Biochemist: What is the starting design, and how does it sit on the target, a probable UbiX-like flavin prenyltransferase?

The target sequence is: MRLIVGMTGAPLGVALLQALRALPDVETHLVMSKWAKTTIELETPYTPAEVTALADYCHSPADQAAPLSSGSFRTDGMIIIPCSMKTLAGVRAGYAEGLVGRAADVVLKEGRKLVLVPREMPLSTIHLENMLALSRMGVAIVPPMPAFYNLPQTVDDIIQHIVARVLDQFGLEHMRARRWQGLRQAANFHRRMDNGI

The starting 90-residue minibinder is: SSEEAAAIEARIRREWRAAAKEFLEVIEEVGEKYKKGEATKADRKALLKAFFELQDVFMEALREVFSEESLEEFARDAQRIQEIGEERFR

Structure prediction before any mutation:
């Protein structure tokens, strides 16, 4: 299975990459936004390079010639995680911006699965109208959580649940206990990157 | 048909109101316990269960919601949930 991961922030995008890496026969194509790299540095113990190494392939968000921008590059779908309301509105309107936006447009055009995980819980009627339109096009919307950031154990459980809902859209098995140890192994991550890359 | 669509929307609106009411009650009760340092493992599980049920209804509503009035109700409830969450778990 080949999946595109448009990551616009952490920790949610990192959690998905770790869950996908733990699965057999899943090839991941990562596109990290500039903001995703910033949030990794600010909000996680990881570097952007460490997160990049979780994916099989990484593409520059500025690279409009990447294989992801063409329908002839066969994929099983795309996840944008998290997805800003700006990105969601752009996907709704068919306004491709950067490689993430272009890849989403290709996925929709080719009738492939697109999954959006919105960044924000408080939603205006405009946001919900855009989500409704996308849902009617067959896009899966996996809603975010309320702000529980003072409840770290609850946040971790919710992150796992959101990841499980994303995996469900692709018929992938959620491996809670054994495979989630990948977060604990992130500290050993540098040693793997030094092994010839 | 339009009658079938209206019946589906009415059912989903009832389900949303029930799930939102339950979640608001749980977040208020559990949030008070967290502020006092009295929250238990059972309180955390209750919060998660109520939130996951609300998420499931929200995903169904996106597939089945057909009116601006329904979207406005969902937006108001989602905003109230966020405000209580920020107040109680700050």
């Amino acid at each position: 299975m080949r999946l595109i991961v448009g990551m616009t922030g952490a920790p949610l995008g990192v959690a998905l990459l770790q869950a996908l890496r733990a699965l057999p026969d899943v090839e991941t194509h990562l596109v990290m936004s500039k903001w995703a790299k910033t949030t990794i540095e600010l909000e996680t113990p990881y570097t952007p390079a460490e997160v990049t190494a979780l994916a099989d392939y990484c593409h520059s968000p500025a690279d409009q010639a990447a294989p992801l921008s063409s329908g002839s590059f066969r994929t099983d779908g795309m996840i944008i995680i998290p997805c800003s309301m700006k990105t969601l509105a752009g996907v709704r309107a068919g306004y491709a911006e950067g490689l993430v936006g272009r890849a989403a447009d290709v996925v929709l055009k080719e009738g492939r699965k697109l999954v959006l995980v919105p960044r924000e819980m408080p939603l205006s009627t405009i946001h919900l109208e855009n989500m409704l339109a996308l849902s009617r096009m067959g896009v899966a919307i996996v809603p975010p959580m309320p702000a529980f950031y003072n409840l770290p154990q609850t946040v971790d459980d919710i992150i796992q649940h959101i990841v499980a809902r994303v995996l469900d859209q692709f018929g992938l098995e959620h491996m809670r206990a054994r495979r989630w140890q990948g977060l604990r192994q992130a500290a050993n991550f540098h040693r793997r990157m030094d092994n010839g890359i | 048909s339009s009658e079938e669509a209206a019946a589906i929307e009415a059912r989903i609106r009832r389900e949303w109101r029930a799930a939102a009411k339950e979640f608001l009650e749980v977040i208020e009760e559990v949030g008070e316990k967290y502020k006092k340092g009295e929250a238990t493992k059972a309180d955390r599980k209750a919060l998660l269960k109520a939130f996951f049920e609300l998420q499931d209804v929200f995903m169904e509503a996106l597939r089945e919601v057909f009116s601006e009035e329904s979207l406005e109700e969902f937006a108001r409830d989602a905003q109230r949930i966020q405000e209580i969450g920020e107040e109680r778990f700050r």

Structural biologist: All structures and binding outcomes here come from computation, not measurement. The binder has three helices. On helix 2, its F51 lies against target M145, P146 and I158, its Q55 hydrogen-bonds to target H161 and the P143 backbone, and its D56 forms a salt bridge with target R165. Helices 1 and 3 add further contacts.

Biochemist: How does the first trial, I27F/Q82E, fare?

Structural biologist: Predicted binding is weaker. Binder I27, on helix 1, starts without a steady partner, while Q82, on helix 3, touches target A147. The variant cannot be placed reliably, and neither change can be blamed alone.

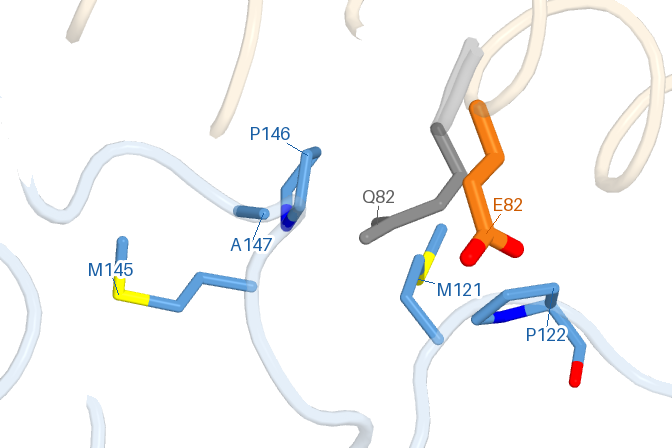
Q82E overlaid on the earlier pose, with the old side chain gray, the new one orange, and target residues including P146 and A147 blue. Dashes in these pictures mark polar contacts in a single prediction; the text counts only contacts that most of the models share.

Biochemist: What about F51M, on helix 2?

Structural biologist: It is computed to be unfavorable. Flexible methionine may fill the hydrophobic patch at target M145, P146 and I158 less well than a flat ring, though its own contacts are uncertain.

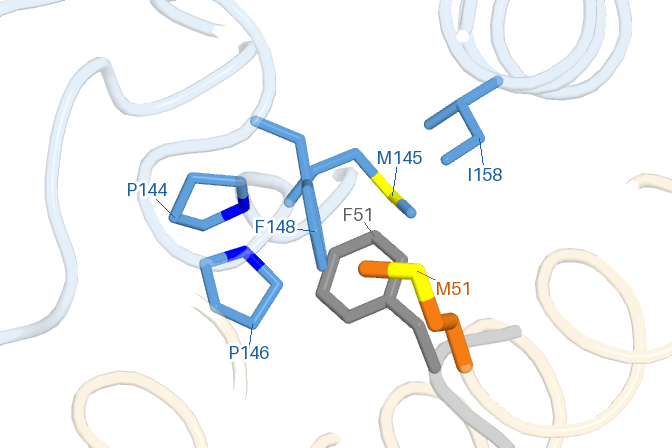
F51M with target M145, P146 and I158.

Biochemist: And F51L?

Structural biologist: That is predicted to be damaging too, with no dependable bound arrangement. Leucine is also nonpolar, so this patch seems to need phenylalanine's size or shape as well.

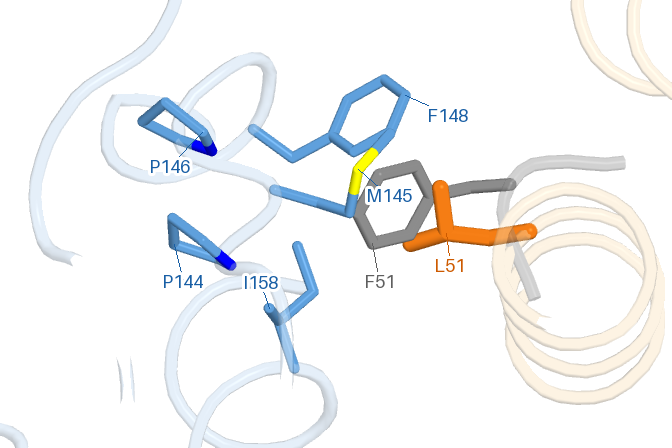
F51L beside target M145, P146 and I158.

Biochemist: What happens with F51L/Q55W?

Structural biologist: Predicted binding is reduced. Tryptophan cannot both donate and accept hydrogen bonds as binder Q55's amide can. However, the variant's placement is uncertain, and F51L is already unfavorable alone.

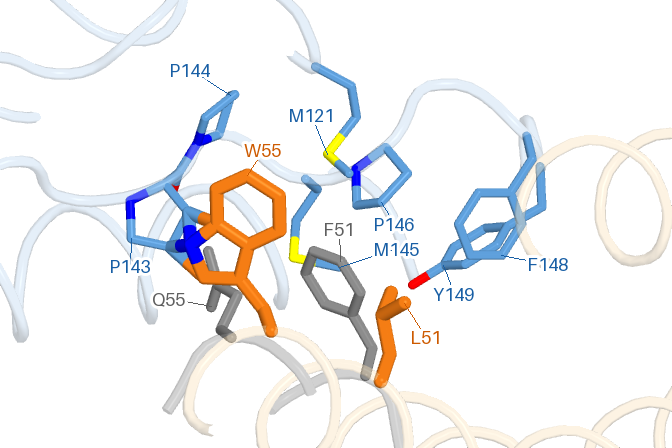
F51L/Q55W with target P143, M145, P146 and F148.

Biochemist: And F51M/Q55E?

Structural biologist: This variant is less likely to bind, by the model, and has no trustworthy pose. Charged glutamate cannot donate a hydrogen bond to the target's P143 backbone, but F51M could account for the result. The starting design remains the current lead.

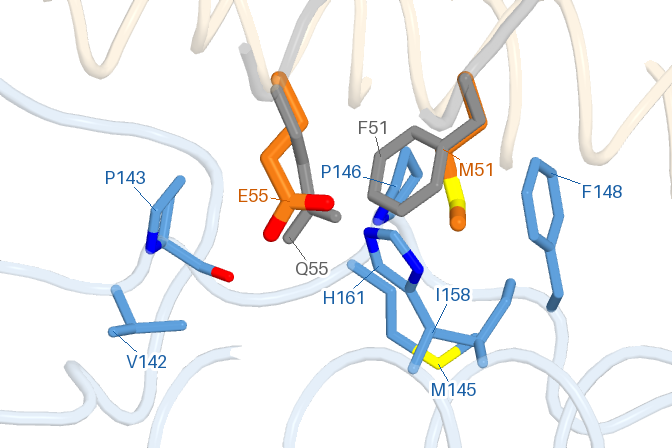
F51M/Q55E overlaid on the earlier pose, with target P143, M145 and H161.

Biochemist: What does R90K do at the binder's C-terminus?

Structural biologist: It is predicted to be tolerated. A backbone hydrogen bond to target N150 fades to a glancing contact, while binder A78 gains contact with target M121. The positive charge stays, and the change is not carried forward.

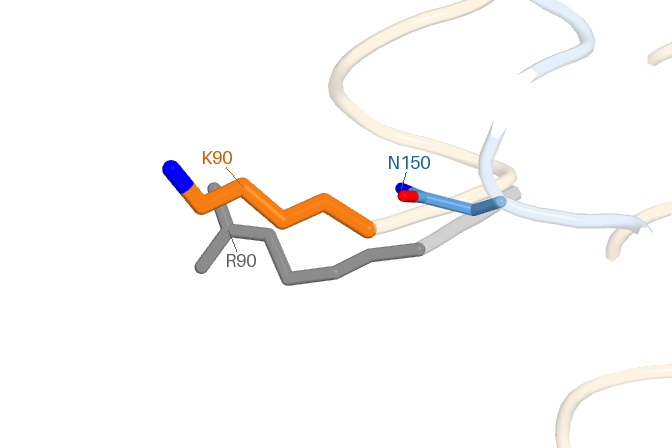
R90K near target N150.

Biochemist: How about F23L/E68L?

Structural biologist: Predicted binding is far stronger, and this becomes the current lead. On helix 3, binder E68 sits near target E129, another negative charge. Leucine instead rests against target L128 and E129, plausibly replacing repulsion with nonpolar packing. On helix 1, L23 gives up the phenylalanine's contacts with target P146 and F148. E68L offers the readier explanation, but neither change is tested alone.

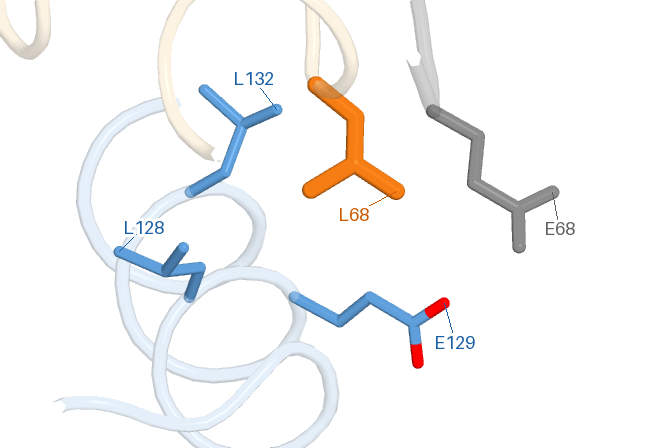
E68L with target L128, E129 and L132.

Biochemist: What follows from F66V, in the loop between helices 2 and 3?

Structural biologist: Predicted binding is greatly improved, so V66 joins the current lead. Local contacts don't explain it: phenylalanine only grazes target L132 and R136, and valine only L132. Elsewhere, binder F52 gains contact with target D157, binder L62 meets target P143, and binder D56 hydrogen-bonds to target H161. Perhaps a smaller loop residue lets helix 2 settle better.

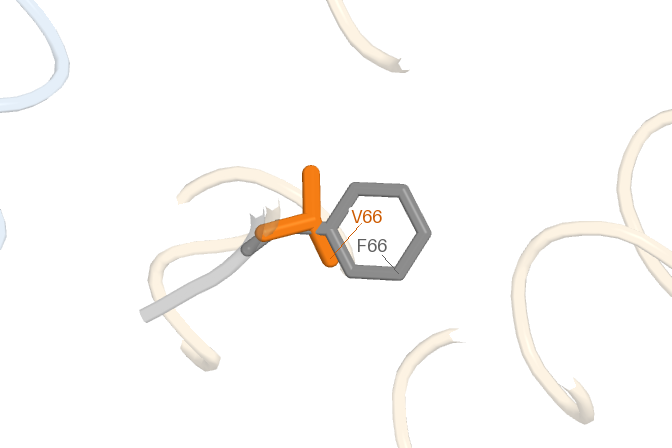
F66V, with no target residue close enough to draw.

Biochemist: What does I27W do?

Structural biologist: Predicted binding is essentially unchanged. Binder I27 now touches target F148, and tryptophan reaches target L151 as well, but the hydrogen bond from binder D56 to target H161 disappears. Gains and losses may cancel, and I27 stays.

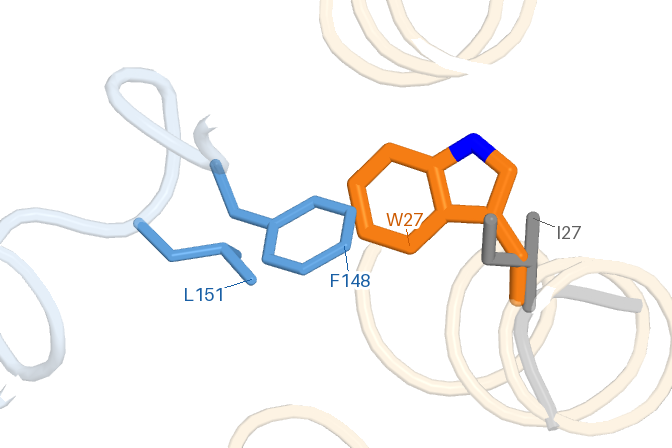
I27W with target F148 and L151.

Biochemist: And E72Y/A78F, both on helix 3?

Structural biologist: The pair is computed to be unfavorable. Tyrosine still lies against target T125 and L128 but loses glutamate's hydrogen bond to T125. Binder position 78 trades target P146 for M121, and the helix 2 contacts that came with V66 vanish. These losses may outweigh new contacts elsewhere, though the changes cannot be separated.

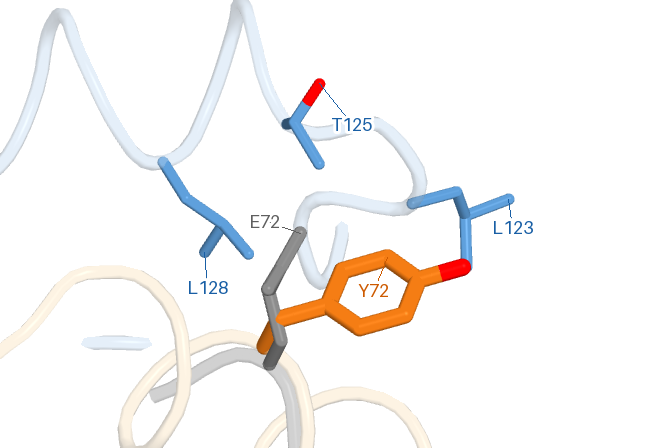
E72Y with target L123, T125 and L128.

Biochemist: What about A78W alone?

Structural biologist: It is predicted to be tolerated, without displacing the current lead. Tryptophan meets target M121 and P143 where alanine meets P146. There seems to be room for bulk, but no reward.

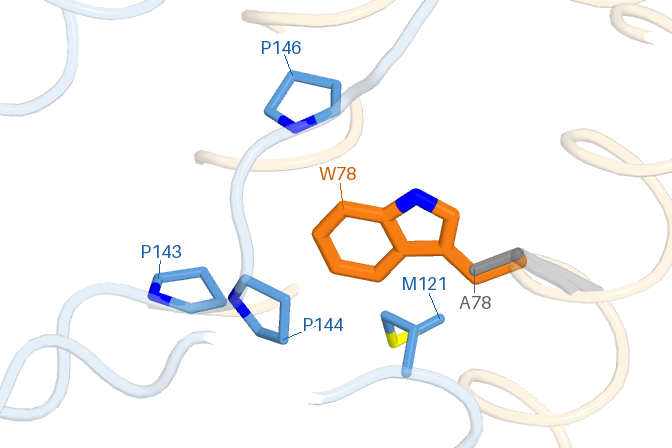
A78W with target M121, P143 and P146.

Biochemist: How does Q82R fare?

Structural biologist: Predicted binding is weaker. Arginine keeps glutamine's contact with target P146, adds F148 and hydrogen-bonds to the target's M121 backbone. Yet the helix 2 contacts gained with V66 are lost, so accommodating the longer side chain may shift the binder.

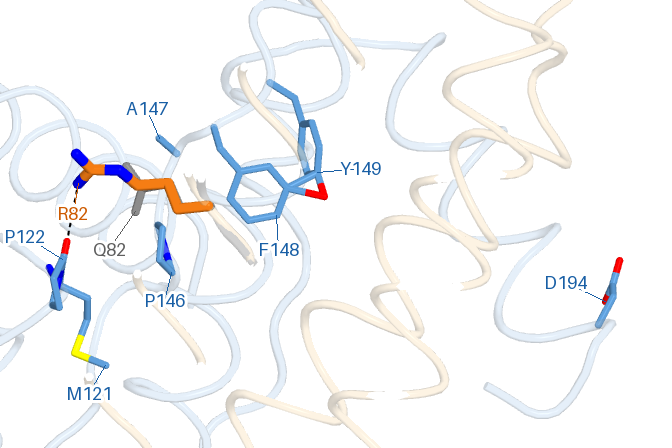
Q82R with target M121, P146 and F148.

Biochemist: And V66W/Q82W?

Structural biologist: Together they are predicted to be severely damaging. Binder W66 skims target R136 instead of L132, while W82 adds target M121 to the P146 contact. The same helix 2 contacts disappear. Bulk at position 66 would fit the earlier preference for valine, but either tryptophan could be responsible.

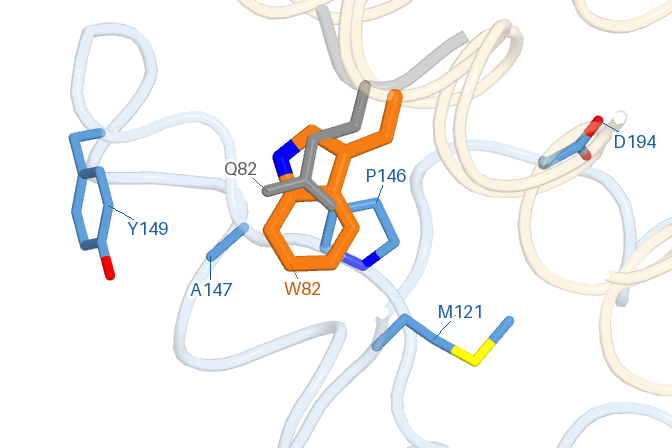
Q82W with target M121, P146 and A147.

Biochemist: What happens with L68F/L71H, on helix 3?

Structural biologist: Predicted binding is sharply reduced. Phenylalanine keeps binder L68's partners, target T125, L128, E129 and L132. Histidine keeps binder L71's contact with target L132 but loses L128, and those helix 2 contacts go again. A polar ring may suit this leucine-rich surface poorly, or phenylalanine may crowd it.

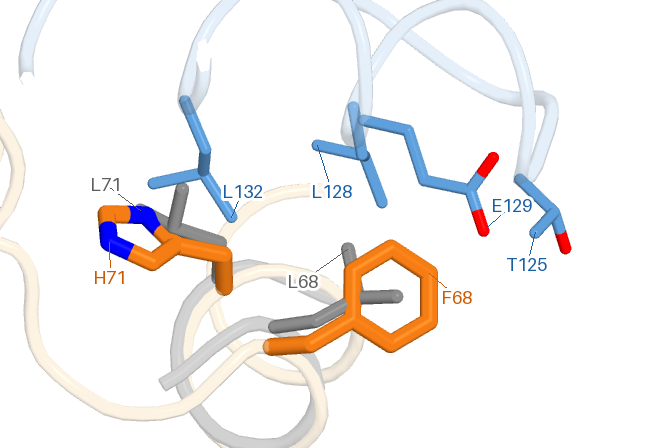
L68F/L71H with target T125, L128, E129 and L132.

Biochemist: And F89L, at the end of helix 3?

Structural biologist: It is computed to be neutral and is not kept. Leucine retains the contacts with target F148 and L151 and adds a backbone hydrogen bond to target N150, so the ring appears dispensable.

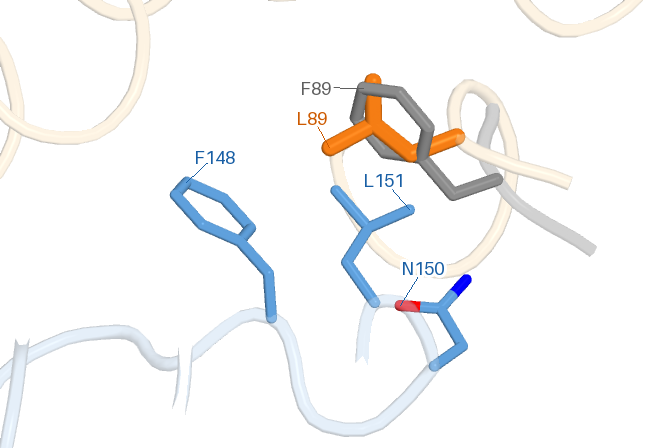
F89L with target F148, N150 and L151.

Biochemist: Which design ranks best overall?

Structural biologist: The one carrying F23L/E68L/F66V, with far stronger predicted binding than the start and a confidently modelled interface.

Its sequence is: SSEEAAAIEARIRREWRAAAKELLEVIEEVGEKYKKGEATKADRKALLKAFFELQDVFMEALREVVSLESLEEFARDAQRIQEIGEERFR

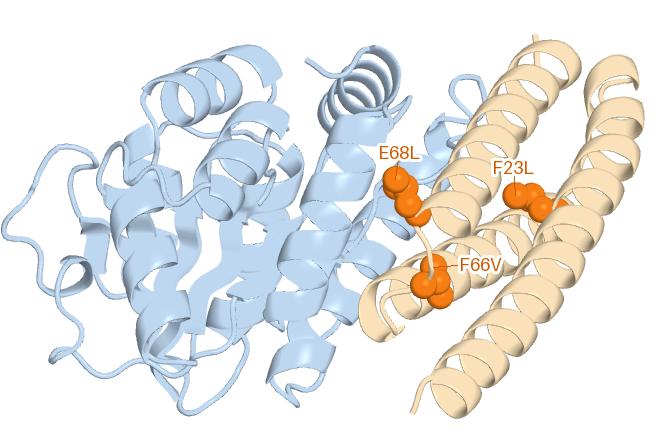
The whole final complex, with the target pale blue, the binder pale orange, and side chains that differ from the start as orange spheres.

Biochemist: So what does this target want from a binder?

Structural biologist: The predictions favor a hydrophobic helix 2 face built around phenylalanine at 51, against target M145, P146, F148 and I158. Binder L48, F52, F58, M59 and L62 extend that face, though none is varied. Binder Q55 and D56 supply polar links to target P143, H161 and R165.

On helix 3, the favored design has leucines at 68 and 71 against target L128 and L132, and glutamate at 72 bonding to target T125. Compact valine is preferred at binder position 66, while 27, 78, 89 and 90 each tolerate a substitute.

The predictions argue against methionine or leucine at binder position 51 and arginine at 82. Less certainly, since the evidence comes from paired changes, they discourage a negative charge facing target E129, tryptophans at binder positions 66 and 82, and rings in place of the leucines at 68 and 71.